The target was alpha-tubulin N-acetyltransferase from Plasmodium.

Target sequence: MKCVPSNKPPGEIKQLQIKKFTRDDLLFRRLENDVHKISHLSSKDQKLYGVLTSLVNIMDNDYKLYCLTHQNNLIGILKIGTKNLYLYDKKKLHYRSCTCVLDFYIMKDFQKRGLGIELFNCMLRDNTISPSNLCYDNPSYKMQNFLKKYFAPCNLIKQPNNFVTFDNYFV

Starting minibinder sequence: SKKKKEIEELLEELDEMEEEAEGEDGGDMTPQERKELLNFLRQFKKMLKEMLDEEDDDDDDKDLRFFDFN

The predicted pose of the binder on its target:
Amino acid sequence: MKCVPSNKPPGEIKQLQIKKFTRDDLLFRRLENDVHKISHLSSKDQKLYGVLTSLVNIMDNDYKLYCLTHQNNLIGILKIGTKNLYLYDKKKLHYRSCTCVLDFYIMKDFQKRGLGIELFNCMLRDNTISPSNLCYDNPSYKMQNFLKKYFAPCNLIKQPNNFVTFDNYFV
Amino acid sequence: SKKKKEIEELLEELDEMEEEAEGEDGGDMTPQERKELLNFLRQFKKMLKEMLDEEDDDDDDKDLRFFDFN
Repeated sequence: MKCVPSNKPPGEIKQLQIKKFTRDDLLFRRLENDVHKISHLSSKDQKLYGVLTSLVNIMDNDYKLYCLTHQNNLIGILKIGTKNLYLYDKKKLHYRSCTCVLDFYIMKDFQKRGLGIELFNCMLRDNTISPSNLCYDNPSYKMQNFLKKYFAPCNLIKQPNNFVTFDNYFV
Repeated sequence: SKKKKEIEELLEELDEMEEEAEGEDGGDMTPQERKELLNFLRQFKKMLKEMLDEEDDDDDDKDLRFFDFN
């Protein structure tokens, strides 16, 4: 699926494209160096230990990787996948197959331009899913603020396994 | 405090869940599901014990909350 940012025609940012990649895409292997580079930048900018995303990681786990490019250069990624998780809702423990946000990063020079929400919305449309029906894997403070900004009102609940859900996940 | 009592009661409930998962009640649970449950319960108890060991913090922390304990 290919999404084009529909509400952002800035003169300085041209040829923005969003493409989804899975392990079945023939061109996916050509992204290895680009994904490696942006994942290291993400780790540096977020002060993470290690990298969250690699082509091996995506292939071994059958994740989906949404890639935002500017003039054919990879400037943003959004990784999702399905995980079986225990989640607690104040009443009981649930075990279920959950769609999870596993990595989300926009290169520093392209941040604060509304590109994150365009990438995220493309993923939501492609999966026909609400942000309140996702599980977020140990989201950074930036990610938490992003969710509160664009999907207010939202109350986020930290689970013991460091996944985060909206407080209405089980509604 | 009331919050400490609620946390202690939940810890007891988690202990009961752990005993059930380790006991004869494995008929509907695969070995992998049991392993994942026990790991989750361990993380959950660890989180709750850390909450008990923190000073009662009345600061309005904008960070995530596990439950609506405030």

Every structure and every effect on binding described here is a computed prediction, presumably a reasonable guess, and none was measured.

The first design made two changes to the binder, Leu10→Arg in helix 1 and Leu37→Ala in helix 2. Leu10 had rested against the target's Tyr88, and Leu37 against its Tyr86. With both changes, the binder was expected to bind far less tightly than the starting design, which remained the template for further changes. The variant could not be placed reliably on the target. Each tyrosine had probably lost a nonpolar partner, but the cost could not be divided between the changes.

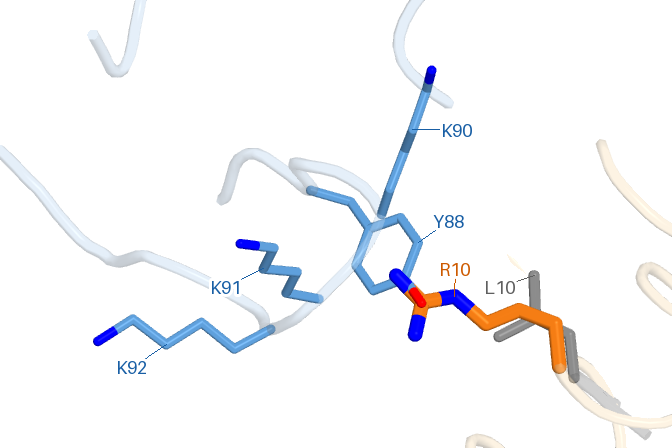
Leu10→Arg laid onto the template's pose, with the old side chain in gray, the new one in orange, and target residues Tyr88, Lys90, Lys91 and Lys92 in blue. Throughout, dashed lines are the polar contacts of just the one model drawn; the text goes by what most predictions agree on, which may be fewer bonds.

The next design changed only the leucine beside target Tyr88, with Leu10→Glu. This lowered the predicted affinity, and the template stood. Glu10 formed a hydrogen bond to Tyr88, but the binder shifted and its Phe67 lost contact with target Lys90. A carboxylate is costly to take out of water, and the hydrogen bond apparently did not make up for the leucine's nonpolar contact.

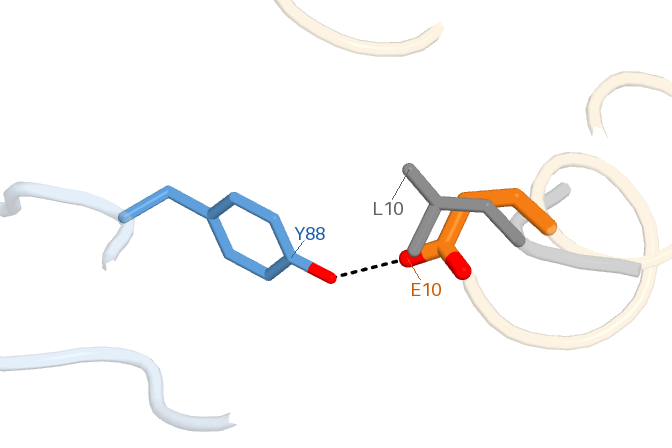
Leu10→Glu beside target Tyr88.

Phe40→Pro replaced a ring in helix 2 that lay among the target's Tyr86, Leu93, Pro160 and Asn161. The computed effect on binding was strongly unfavorable, and no dependable complex emerged. Phe40 had bridged two separate stretches of the target chain, which proline was probably too small to do. Proline also lacks the amide hydrogen that a helix needs, so the fold may have suffered too.

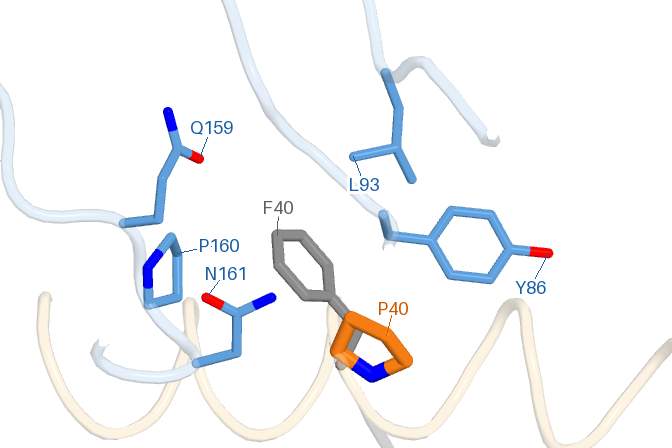
Phe40→Pro laid onto the template's pose, among target Tyr86, Leu93, Pro160 and Asn161.

The binder's C-terminal loop was then changed by Phe67→Gln, at a ring that had touched target Tyr88 and Lys90. What followed for modelled binding was impairment. Gln67 found no lasting partner, and binder Leu64 lost its contact with target Gln144. A flexible, polar amide was presumably a poor substitute for a flat aromatic face here.

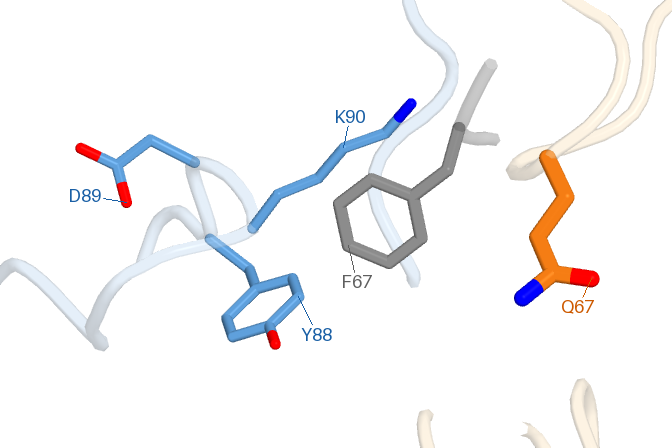
Phe67→Gln with target Tyr88, Asp89 and Lys90.

Glu6→Lys reversed a charge in helix 1, at a residue with no persistent contact with the target. The prediction was that this binder might well bind more avidly, and it became the template. Lys6 did not engage the target either. Farther away, binder Phe67 gained a contact with target Ile157, while binder Phe66 lost one with target Gln159. These contacts did not explain the gain, although an effect on overall charge or on the helix was possible.

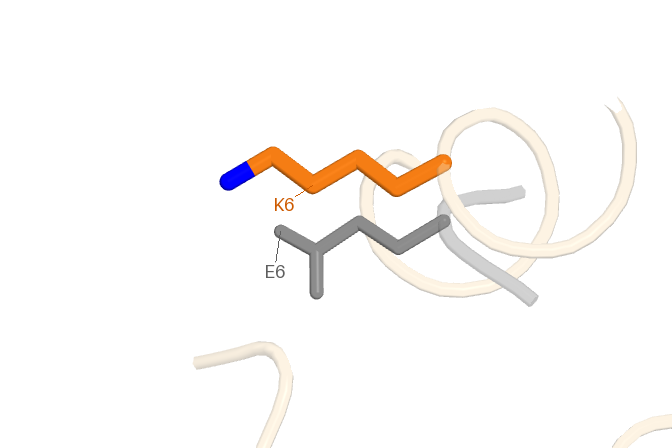
Glu6→Lys, with no target residue close enough to be drawn.

With Lys6 carried forward, Phe40→Leu put an aliphatic side chain in place of the ring between target Tyr86, Leu93, Pro160 and Asn161. The binder was expected to bind far less tightly, and its position on the target became uncertain. Since leucine is hydrophobic and comfortable in a helix, the result suggested that this site needed the reach and flat shape of the ring.

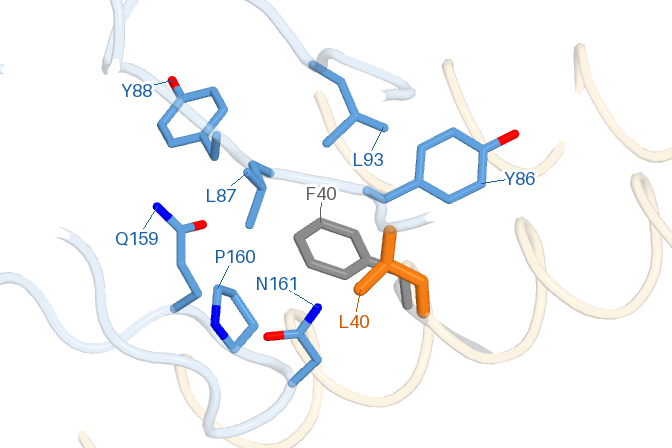
Phe40→Leu laid onto the template's pose, with nearby target residues including Tyr86, Leu93, Pro160 and Asn161.

Phe66→Tyr added a hydroxyl to a loop residue that had leaned on target Tyr88 and Pro160. What it did to the computed affinity was to lower it. Tyr66 held no consistent contact, and the binder moved. Its Leu64 came away from target Leu156 and Val164, and the main-chain hydrogen bond between its Arg65 and target Lys158 was lost. The hydroxyl may have been hard to accommodate where the phenyl ring had sat, dislodging the neighboring residues with it.

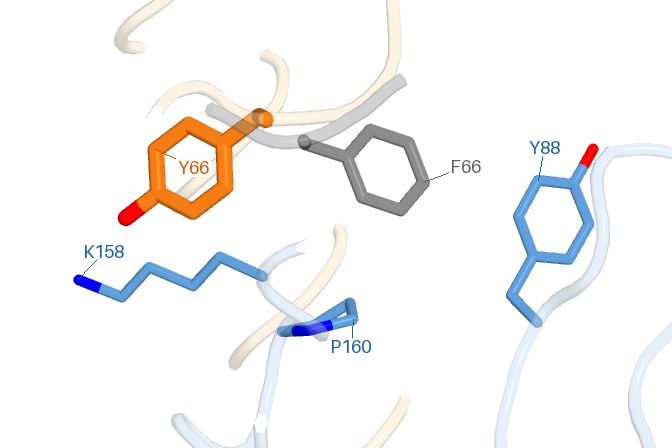
Phe66→Tyr with target Tyr88, Lys158 and Pro160.

Another design paired Phe40→Ile, at the ring spanning target Tyr86 and Pro160, with Arg65→Lys, at the residue bonded through its backbone to target Lys158. The predicted effect was very unfavorable for binding, with no trustworthy arrangement of the two proteins. Lysine can make the same backbone bond as arginine, so the earlier results at position 40 made the missing ring the likelier cause, though neither change was isolated.

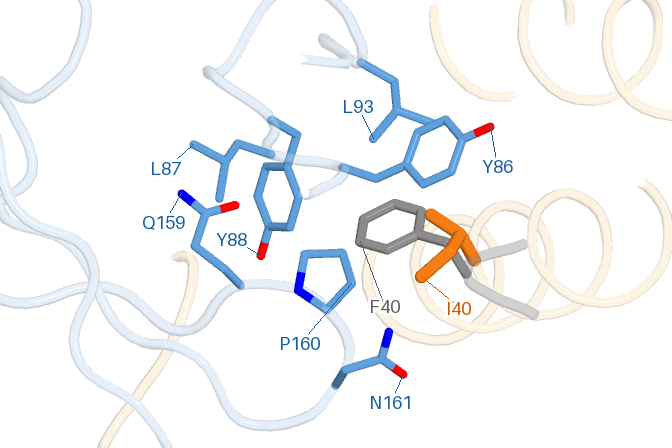
Phe40→Ile among target residues including Tyr86, Leu93, Pro160 and Asn161.

The template was next changed by Leu37→Gln and Lys62→Tyr. Leu37 had lain against target Tyr86, whereas Lys62, in the loop, had only grazed target Tyr141. A large impairment of predicted binding followed, and the complex was too uncertain for contacts to be read. A polar amide may have been a poor partner for the Tyr86 ring, but Tyr62 could also have contributed.

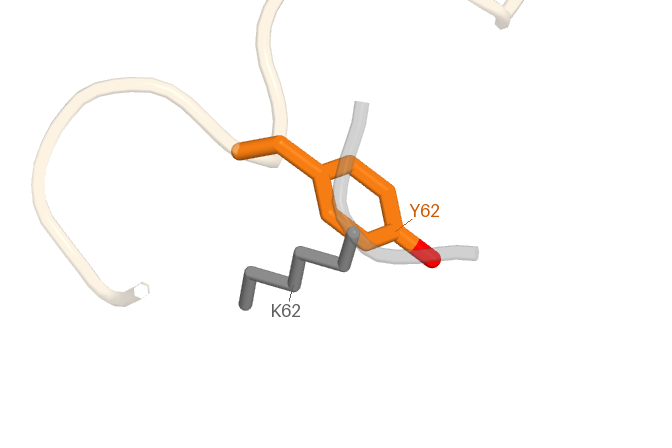
Lys62→Tyr laid onto the template's pose, with no target residue near enough to be drawn.

Leu41→Tyr and Gln43→Asn came together in helix 2. Leu41 had just brushed target Leu93, and Gln43 had rested on target Pro160 and Asn161. On the prediction, this binder might well bind far less avidly, and it had no well-defined seat on the target. The larger tyrosine could have crowded its surroundings, or the shorter asparagine could have fallen short of the target loop.

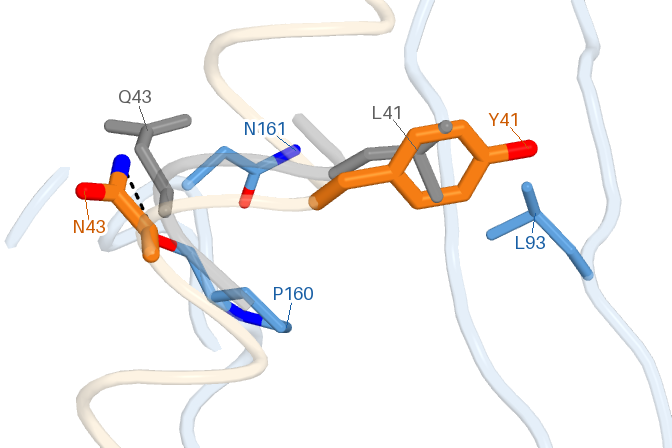
Gln43→Asn and Leu41→Tyr with target Leu93, Pro160 and Asn161.

In the same helix, Glu33→Phe was combined with Phe44→Leu. Glu33 had made a backbone hydrogen bond to target Tyr86 and touched target Tyr95, while Phe44 had contacted target Tyr88 and Pro160. With this pair, the binder was expected to bind much less tightly. No reliable pose was found. Losing another bridging ring was a plausible cause, as was adding a rigid, bulky one at position 33.

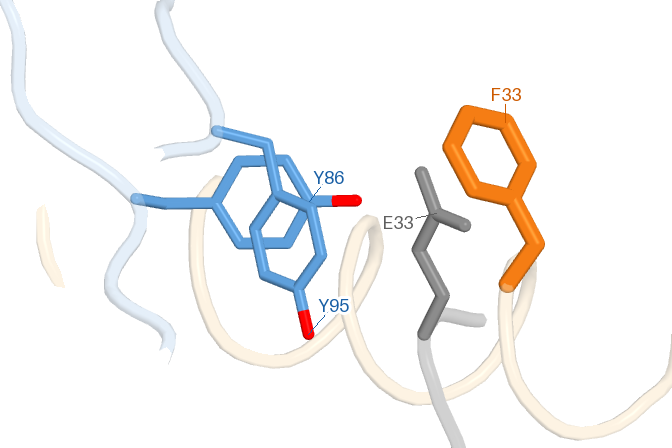
Glu33→Phe laid onto the template's pose, beside target Tyr86 and Tyr95.

Leu10→Tyr and Met29→Phe introduced two aromatic rings, one at the helix 1 contact with target Tyr88 and the other at a loop residue that only skimmed target Tyr86. Together they sharply lowered the predicted affinity and left the binding mode unresolved. Like arginine and glutamate, tyrosine may have matched the leucine's site poorly, although its effect could not be separated from that of Phe29.

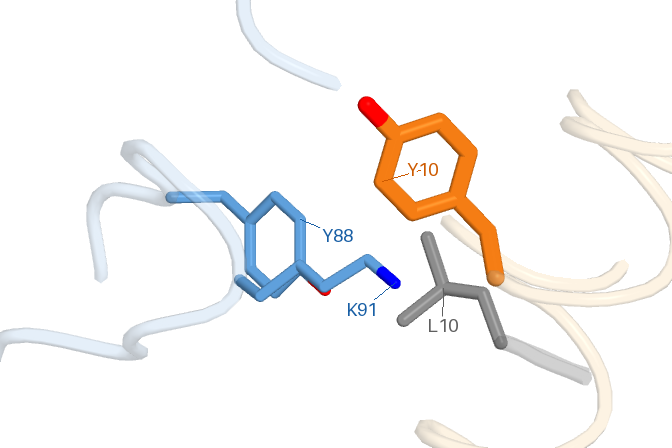
Leu10→Tyr with target Tyr88 and Lys91.

Leu37→Ile exchanged the side chain against target Tyr86 for its isomer. The modelled effect on binding was severely unfavorable, and the binder could no longer be positioned with confidence. Size and hydrophobicity had hardly changed, which pointed to shape. Isoleucine branches closer to the backbone, suits a helix somewhat less well, and may not have met the tyrosine as leucine did.

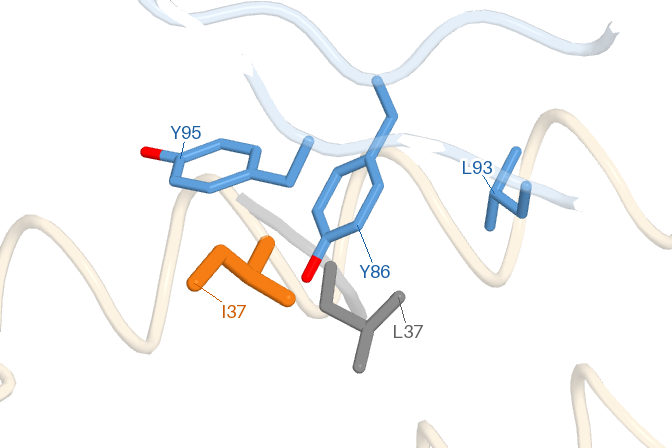
Leu37→Ile with target Tyr86, Leu93 and Tyr95.

The loop was changed by Phe66→Met, replacing the ring on target Tyr88 and Pro160 with a flexible nonpolar chain. Weaker computed binding followed. Met66 lay against target Lys158 instead, and binder Leu64 lost target Gln144. Taken with the tyrosine result, this suggested that the site preferred a plain phenyl ring.

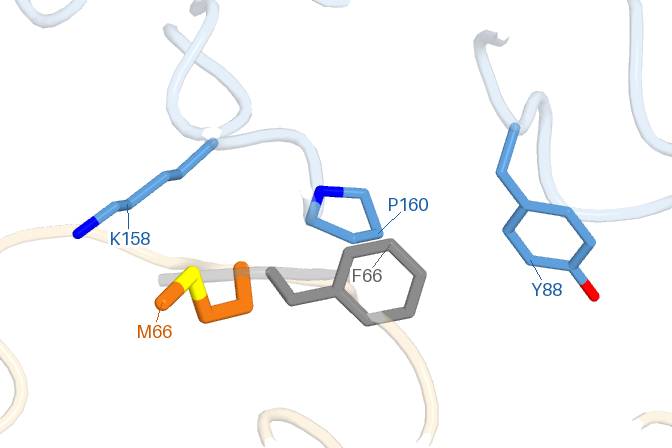
Phe66→Met with target Tyr88, Lys158 and Pro160.

Leu37→Ser put a small polar residue where the leucine had met target Tyr86. The calculation indicated that the binder might well bind far less avidly, and it yielded no credible complex. Alanine, glutamine, isoleucine and serine had now all appeared here in much poorer designs, the latter two on their own. Both the shape and the nonpolar surface of leucine therefore seemed to matter.

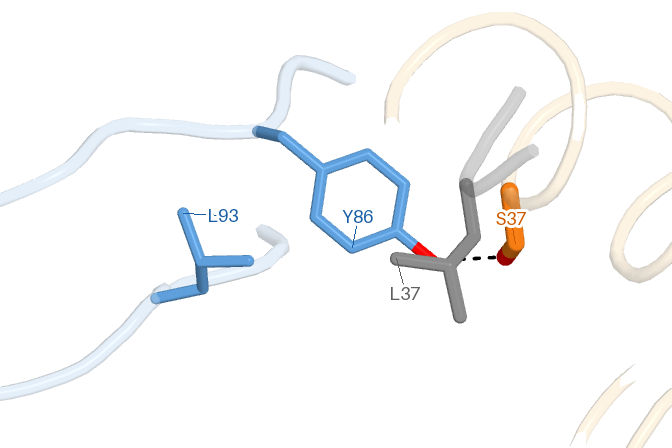
Leu37→Ser with target Tyr86 and Leu93.

Glu33→Met changed the helix 2 residue that touched target Tyr95 and made a backbone hydrogen bond to target Tyr86. With it, the binder was expected to bind more tightly, and this design, carrying Lys6 and Met33, became the template. Met33 kept both interactions, so no new partner explained the gain. An uncharged, flexible side chain may simply have suited the Tyr95 ring better than a carboxylate did.

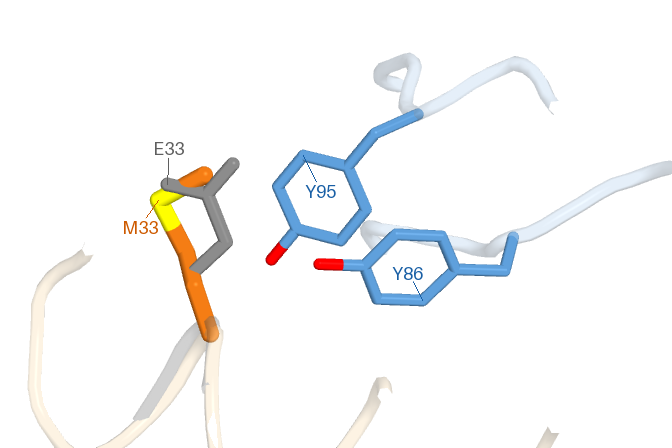
Glu33→Met beside target Tyr86 and Tyr95.

Glu36→Asp and Phe67→Tyr were then made together. Glu36, in helix 2, had touched target Tyr86 and hydrogen-bonded to target Tyr95, and in this template Phe67 lay against target Tyr88, Asp89, Lys90 and Ile157. The pair raised the predicted affinity, and both were carried into the template. Asp36 kept the glutamate's interactions and also rested against Tyr95. Tyr67 kept the ring's neighbors and added a hydrogen bond to the backbone of Tyr88. Elsewhere, binder Phe40 gained target Leu87 and binder Phe44 gained target Leu93. The shorter acid may have let helix 2 settle closer, and the hydroxyl may have anchored the loop, but neither change could be credited alone.

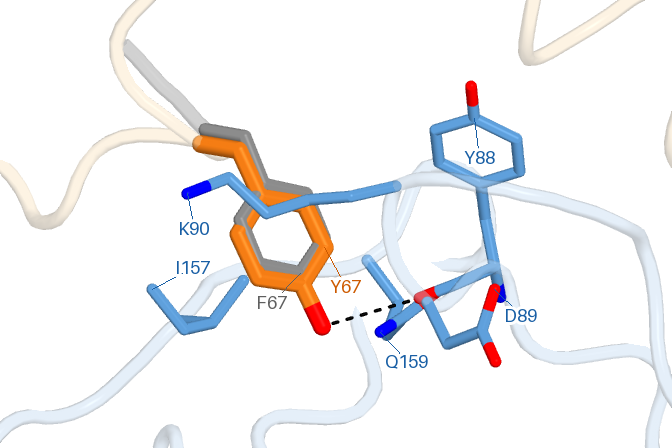
Phe67→Tyr with target Tyr88, Asp89, Lys90, Ile157 and Gln159.

Met33→Gln was paired with Asp63→Leu. Met33 had sat against target Tyr95 with a backbone bond to target Tyr86, and Asp63, in the loop, had hydrogen-bonded to target Tyr141. The computed effect on binding was about neutral, and the template was retained. Gln33 hydrogen-bonded to Tyr86 and touched both it and Tyr95, while Leu63 made a nonpolar contact with Tyr141. Both positions may have been tolerant, or a gain at one may have offset a loss at the other.

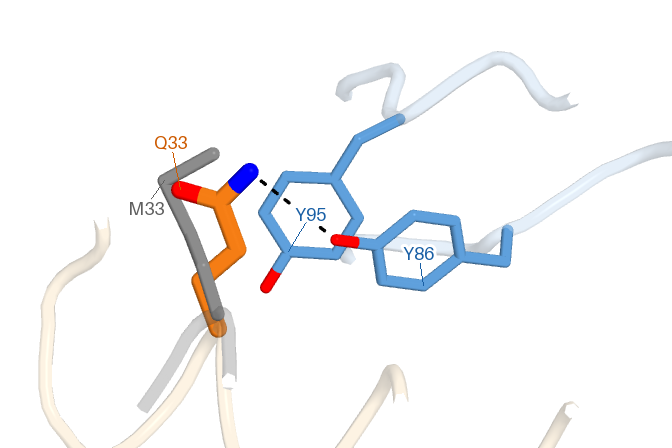
Met33→Gln beside target Tyr86 and Tyr95.

The best design overall carried Glu6→Lys, Glu33→Met, Glu36→Asp and Phe67→Tyr. It was predicted to bind far better than the starting binder, and its interface was modelled with confidence.

Final sequence: SKKKKKIEELLEELDEMEEEAEGEDGGDMTPQMRKDLLNFLRQFKKMLKEMLDEEDDDDDDKDLRFYDFN

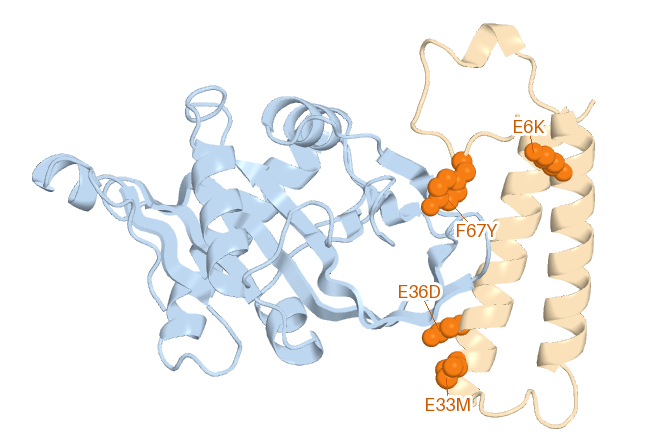
The whole final complex, with the target in pale blue, the binder in pale orange, and the side chains that differ from the start as orange spheres.

The predictions favored a binder that covered the target's Tyr86, Tyr88, Leu93 and Pro160 with closely fitted nonpolar side chains. On the binder's helices, that meant phenylalanine at 40, leucine at 37 against Tyr86, and leucine at 10 against Tyr88. Binder Phe44 and Gln43 also seemed worth keeping, though each was changed only alongside another residue, and Met17 and Met47 made contacts that went untested. Beside target Tyr95, the favored binder residues were methionine at 33, with glutamine a possible alternative, and a hydrogen-bonding acid at 36.

In the binder's loop, the predictions favored phenylalanine at 66 and an aromatic ring at 67, where tyrosine, introduced together with Asp36, also bonded to the target backbone. The best design kept Leu64 against target Gln144, Leu156 and Val164, and the backbone of Arg65 paired with target Lys158. Away from the interface, lysine was preferred to glutamate at 6. The things to avoid were charged or polar replacements for the leucines at 10 and 37, and removal of the rings at 40, 66 or 67. Even changes as conservative as Leu37→Ile, Phe40→Leu and Phe66→Tyr were predicted to weaken binding.